User: The target is an X8 domain-containing protein from Pentapetalae: MMTKSIGSMLIFLFLYLNAGGHLKFANGTATWCVAKFSASEIELNANIEYACKMLGDCKIIEAGGSCFYPNTPLNHASVVMNQYYAKNGRNDWDCYFSGSALIVITDPSYGNCKYA

The starting design is a 93-residue minibinder: NVLEKLSEEDQKALSKFMQFAYYYEQTDEDEDDDVSKADKKEAYRGLPVAMVELGEATEEEAEEEVEGLSKKEKIKLAKKEFKKMKEYMKENQ

Predicted complex (target, then binder):
């Protein structure tokens, strides 16, 4: 009887500790990586190319994708730079992009476009 | 998507507007010197686009209203319209 209760508590502690480790960036707030609106289109397009290469696909910002509109480098870069940031663990350095990005604490999602 | 009908120029203006408004949502500051005058001007062009799309004004009315605002008033309006635009796009998928 007591061993069942102890085993359940250890499982909850394990999940809690692992969730706590994964939630350290969400300790009160989640974070996202968005493109600076002052970034040049050259920078934005370079960031898109890099992020899409590292992600392996960028269907979300392609025609028919939920983040295609507004159809601009600024919007597309912001979405995939965040997707890269999220995939790599949301570390500060994953949002560097040569200084063309910023880390934010408010969900930047809009319409059907959900940021990772 | 409700935005696909907008011209390429209007989509660019709206993108700058949305990022600008989002940036100032992240801070409790009024507009600071870190944002260039040219970038502000381009972002402010997106305010009338948002107002027209939301059905709040004609293009001429929206442009006139925005032009008459102080810098602080433009930022305040941008935050207000951005919140509405997010909800509008969610409802009009």
């Amino acid at each position: 009887m007591m061993t069942k209760s102890i085993g359940s508590m250890l499982i909850f502690l394990f999940l809690y500790l692992n969730a706590g480790g994964h939630l350290k960036f969400a300790n009160g707030t989640a974070t996202w990586c968005v493109a600076k609106f002052s970034a040049s289109e050259i920078e934005l397009n370079a960031n898109i190319e890099y992020a899409c290469k590292m992600l392996g696909d960028c269907k979300i910002i392609e025609a028919g994708g939920s983040c295609f509109y507004p159809n601009t480098p600024l919007n597309h870069a912001s979405v995939v730079m965040n997707q890269y940031y999220a995939k790599n663990g949301r570390n500060d350095w994953d949002c560097y992009f040569s200084g063309s990005a910023l880390i934010v604490i408010t969900d930047p999602s809009y319409g059907n476009c959900k940021y990772a | 998507n409700v935005l696909e009908k907008l011209s390429e120029e209007d989509q660019k203006a709206l993108s700058k507007f949305m990022q600008f408004a989002y940036y100032y949502e992240q801070t409790d500051e009024d507009e600071d010197d870190d944002v260039s005058k040219a970038d502000k001007k381009e972002a402010y062009r997106g305010l009338p686009v948002a107002m027209v799309e939301l059905g709040e004004a004609t293009e001429e009315e929206a442009e006139e209203e925005v032009e008459g605002l102080s810098k602080k008033e433009k930022i305040k309006l941008a935050k207000k319209e951005f919140k509405k635009m997010k909800e509008y796009m969610k409802e009009n998928q």

Where do they meet?

Advisor: The binder's first helix runs across target Thr72, Leu74, Phe37 and the stretch from Leu102 to Tyr110. Its N-terminal loop rests on target Tyr69 and Pro70, and its C-terminal end reaches Tyr110 and Asn112. All structures and binding effects here are a model's predictions, not measurements. Each variant is compared with the template, the best design so far.

User: What does Glu4Lys + Phe20Leu do to the binder?

Advisor: Predicted binding is much weaker. In the template, Glu4 lies against target Tyr69 and Phe20 against target Phe37. The variant has no reliable pose, so either the charge reversal or the lost aromatic ring could be responsible.

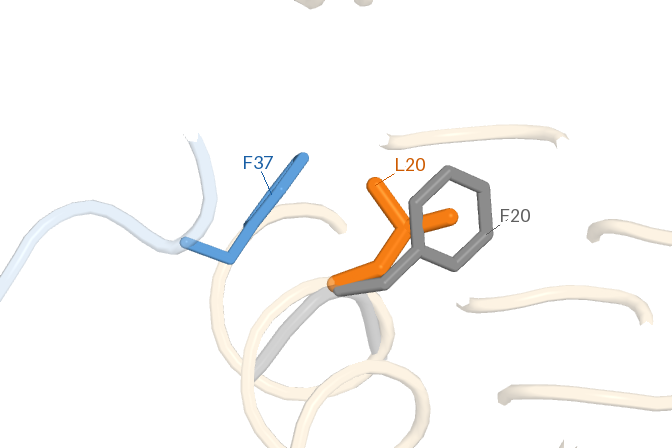
Phe20Leu overlaid on the template pose near target Phe37, with the old side chain gray, the new one orange and the target blue. Only one of the repeated predictions is pictured each time, with dashes for its possible hydrogen bonds; only those that persist from model to model count as bonds in the text.

User: And Glu4Leu + Lys86Leu?

Advisor: The calculation strongly disfavors it and finds no dependable pose. Glu4 is again replaced, while Lys86, in helix 4, only grazes target Ser109 and Gly111 in the template. Glu4 may matter, but neither variant isolates it.

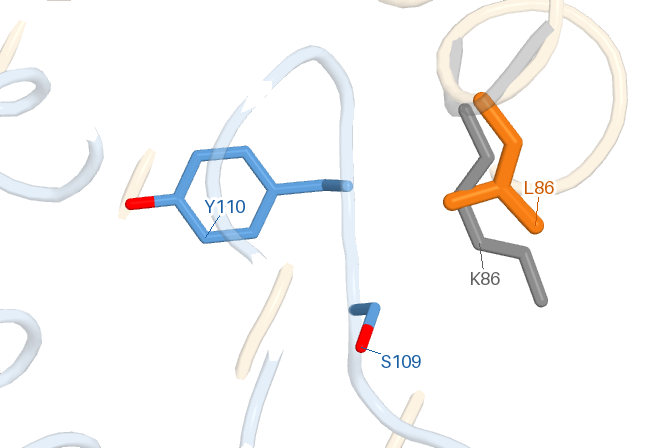
Lys86Leu overlaid on the template pose near target Ser109 and Tyr110.

User: What about Tyr23Ile, in helix 1?

Advisor: Predicted binding is reduced. Tyr23 packs against target Phe37 and Leu102, which a shorter, branched side chain may struggle to span, though the variant's pose is too uncertain to tell.

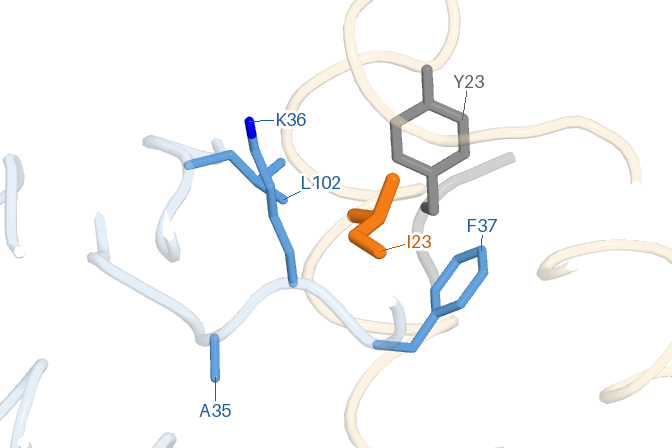
Tyr23Ile overlaid on the template pose near target Ala35, Lys36, Phe37 and Leu102.

User: How does Asn1Phe fare?

Advisor: Predicted binding drops sharply. Asn1 touches target Tyr69, and although a phenyl ring could in principle stack there, no trustworthy pose emerges. The contacts leave the loss unexplained.

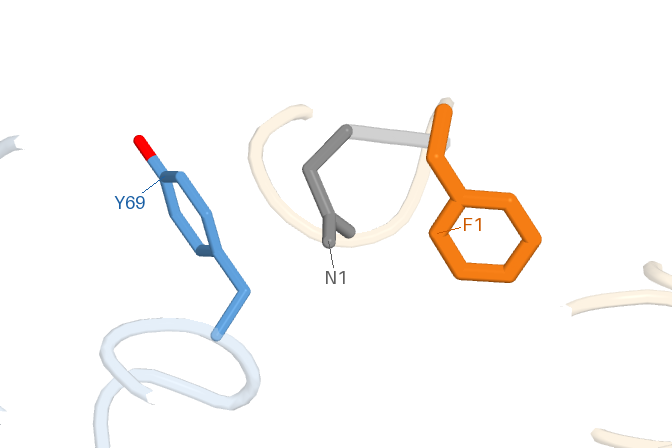
Asn1Phe overlaid on the template pose near target Tyr69.

User: And Lys12Met?

Advisor: It is disfavored by the calculation, with an uncertain pose. Lys12, in helix 1, leans on target Thr72. Methionine keeps a long chain but lacks the charge, which may be useful near target Glu41.

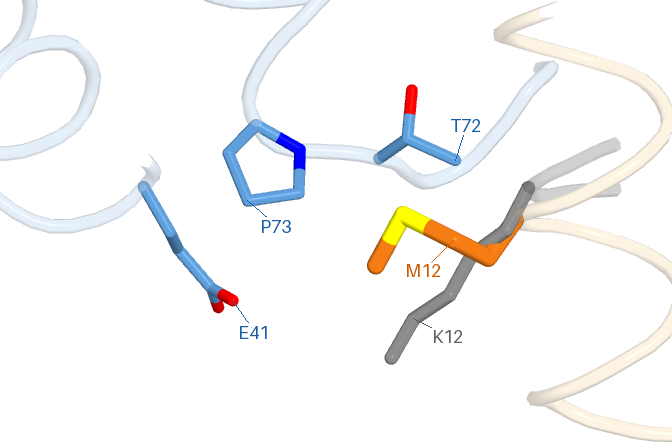
Lys12Met with target Glu41, Thr72 and Pro73.

User: What happens with Phe82Tyr, in helix 4?

Advisor: Predicted binding is improved, and this becomes the template. Neither ring makes steady contact with the target. Elsewhere, binder Gln11 loses its packing on target Pro70, and binder Gln19 its hydrogen bond to target Ser78. The added hydroxyl may act through the binder's own fold, since the contacts do not explain the gain.

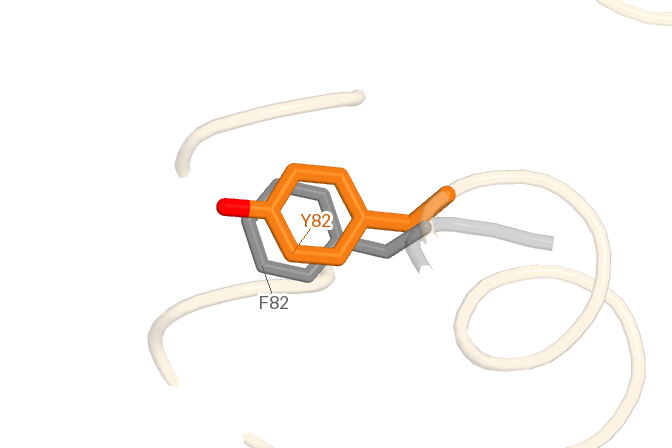
Phe82Tyr, with no target residue close enough to draw.

User: What about Gln11Leu?

Advisor: Predicted binding is far weaker, and the pose is unreliable. Gln11, in helix 1, packs on target Tyr69 and hydrogen-bonds to the backbone of Asn71. Leucine's side chain cannot make that bond, a plausible reason for the loss.

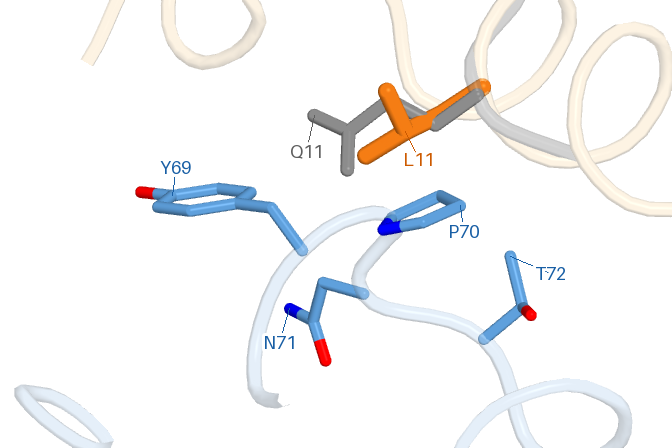
Gln11Leu overlaid on the template pose near target Tyr69, Pro70, Asn71 and Thr72.

User: And Tyr22Leu, further along that helix?

Advisor: Predicted binding is much stronger, so Leu22 joins the template. Tyr22 packs on target Val104, Thr106 and Pro108 and hydrogen-bonds to the Thr106 backbone. Leucine gives up the bond, keeps the packing and adds target Val34.

A compact hydrophobic side chain may let the helix settle better on this largely nonpolar patch. Consistent with that, binder Gln11 regains Pro70, Gln19 regains Ser78, and Ser15 picks up target Leu74, although binder Asp39 loses Phe37.

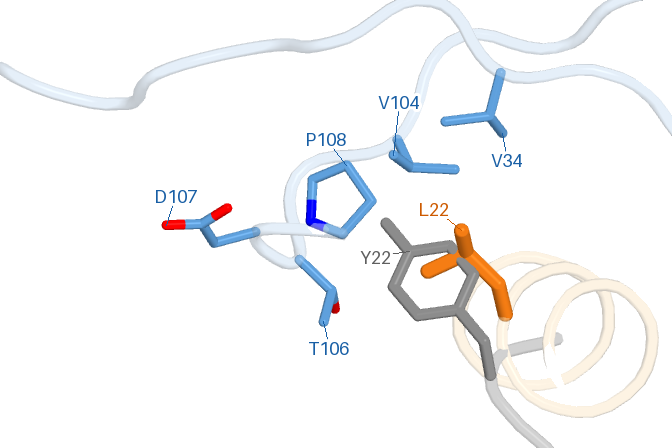
Tyr22Leu with target Val34, Val104, Thr106, Asp107 and Pro108.

User: What does Gln19Glu + Phe20Met do?

Advisor: Predicted binding is weaker. Glu19 retains glutamine's contacts with target Phe37, Leu74 and Ser78 but loses the hydrogen bond to the Ala35 backbone, perhaps because a carboxylate cannot donate one. Met20 still touches Phe37, while binder Tyr24 no longer does. Either mutation could account for the result.

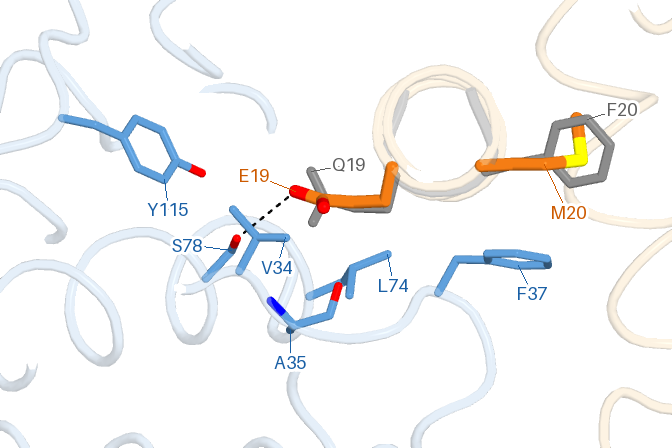
Gln19Glu + Phe20Met with target Val34, Ala35, Phe37, Leu74, Ser78 and Tyr115.

User: How about Val35Thr, in the loop after helix 1?

Advisor: Predicted binding is essentially unchanged. Like valine, threonine packs on target Phe37, and it also reaches Ser38. Binder Asp39 and Lys40 gain contact with Phe37 too, without clear benefit, so Val35 stays.

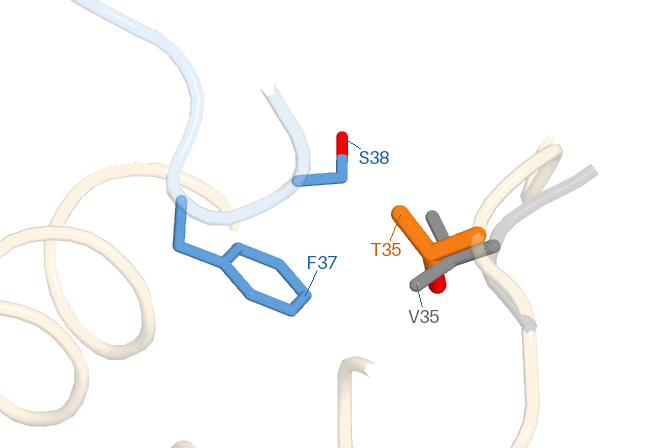
Val35Thr with target Phe37 and Ser38.

User: And Val35Asn?

Advisor: The calculation shows no real preference, and the template stands. Asparagine keeps the Phe37 contact, and binder Asp39 gains one. This position apparently tolerates a polar side chain.

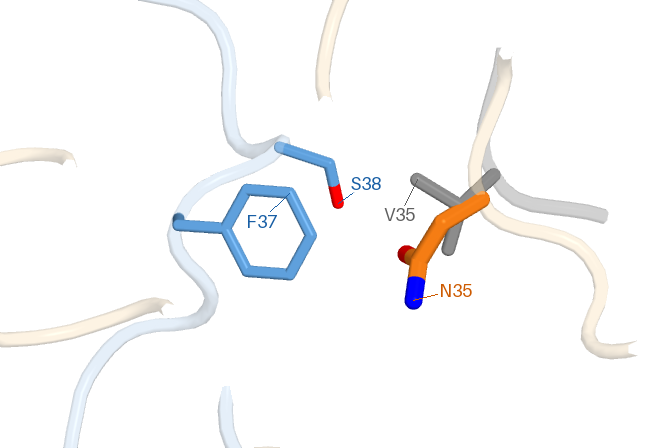
Val35Asn with target Phe37 and Ser38.

User: What about Asn1Asp + Leu22Ala?

Advisor: Predicted binding is greatly reduced. Asp1 still rests on target Tyr69, but Ala22 only brushes Val104, whereas leucine covers Val34, Val104, Thr106 and Pro108. Binder Tyr24 also loses Phe37. The emptied patch is the likelier cause, though the new charge may contribute.

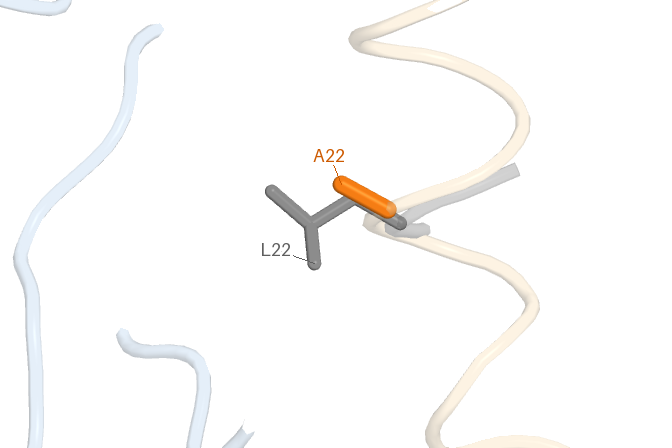
Leu22Ala, with the template binder overlaid on the variant's pose and no target residue close enough to draw.

User: And Asp33Glu + Lys40Leu?

Advisor: The pair is favored by the calculation and enters the template. Loop position 33 has no steady target contact with either side chain. In helix 2, Lys40 hardly reaches target Phe37, while Leu40 packs against it. A nonpolar neighbor should suit that ring, but the two mutations' effects cannot be separated.

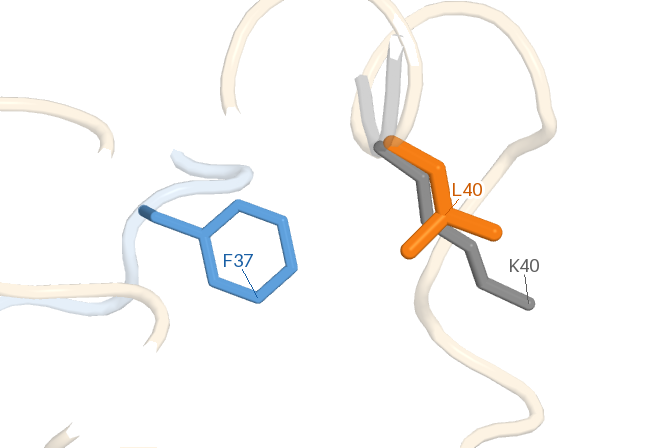
Lys40Leu with target Phe37.

User: What does Pro48Ser do, also in helix 2?

Advisor: Predicted binding stays about level, so proline remains. Neither residue steadily touches the target. Binder Lys12 gains contact with target Thr72, while binder Gln26 loses its hydrogen bond to the Ile105 backbone and Gln93 its contact with target Gly111.

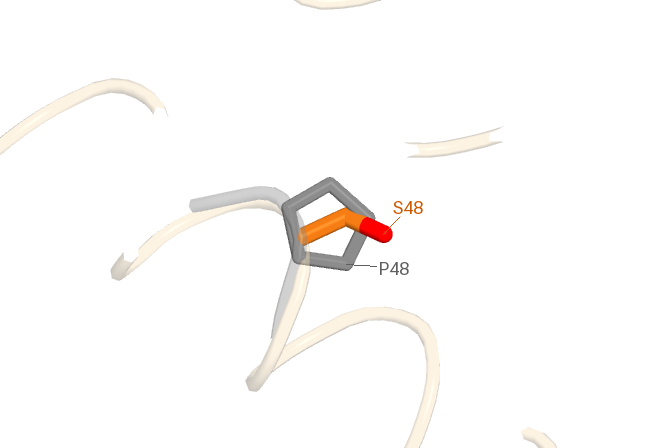
Pro48Ser, with no target residue close enough to draw.

User: How does Val35Ile fare?

Advisor: Predicted binding is effectively unchanged, and valine is kept. Isoleucine packs on target Phe37 as valine does, and binder Tyr23 gains contact with target Leu102. The extra bulk seems to add little.

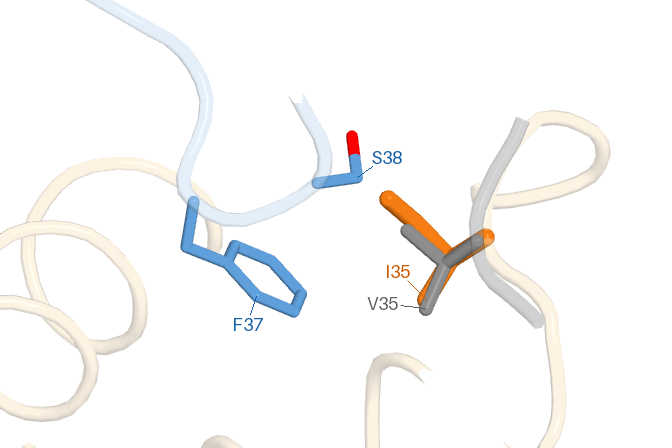
Val35Ile with target Phe37 and Ser38.

User: And Glu25Asp, in helix 1?

Advisor: It is neither favored nor disfavored, so the template keeps Glu25. Glutamate only skims target Thr106, while the shorter aspartate hydrogen-bonds to it. That bond may merely replace one with water.

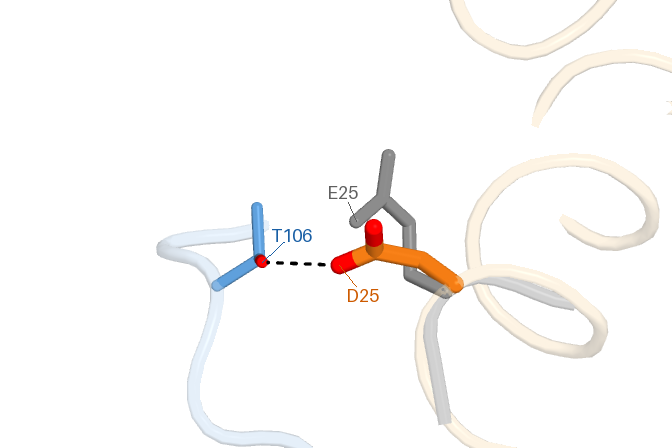
Glu25Asp with target Thr106.

User: Which design is best overall?

Advisor: The one carrying Tyr22Leu + Asp33Glu + Lys40Leu + Phe82Tyr, with a confidently modelled interface and much stronger predicted binding than the start: NVLEKLSEEDQKALSKFMQFALYYEQTDEDEDEDVSKADLKEAYRGLPVAMVELGEATEEEAEEEVEGLSKKEKIKLAKKEYKKMKEYMKENQ

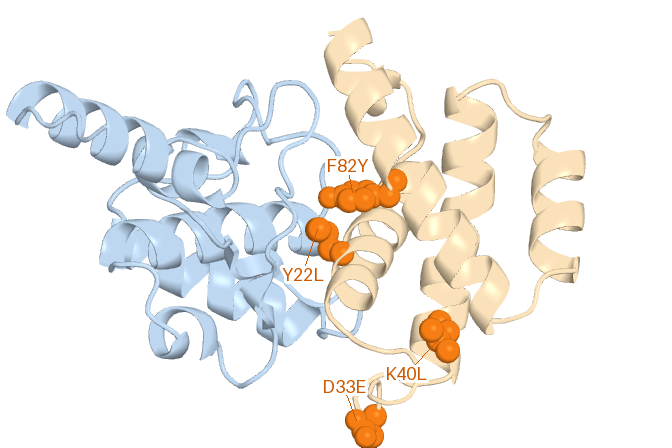
The final complex, with the target pale blue, the binder pale orange and side chains that differ from the start as orange spheres.

User: What does this target want from a binder?

Advisor: The predictions favor hydrophobic packing at two sites. At binder position 22, beside target Thr106 and Pro108, leucine clearly outperforms tyrosine, and alanine is probably too small. Target Phe37 is surrounded by binder Phe20, Tyr23, Tyr24, Val35, Leu40 and Ala43. The aromatics at 20 and 23 look worth keeping, with direct evidence only for 23, while position 35 accepts threonine, asparagine or isoleucine.

Polar side chains appear to anchor the rest. In the final model, binder Gln11 hydrogen-bonds to the target's Asn71 backbone, Gln19 to its Ala35 backbone and Ser78, and Lys12 forms a salt bridge with its Glu41. Binder Met18 and Met89 cover target Tyr110, though neither is varied here. Away from the interface, tyrosine is preferred to phenylalanine at 82.

The calculations argue against the nonpolar replacements at 1, 11 and 12 and, less certainly, against changing Glu4 or putting a charge at 19.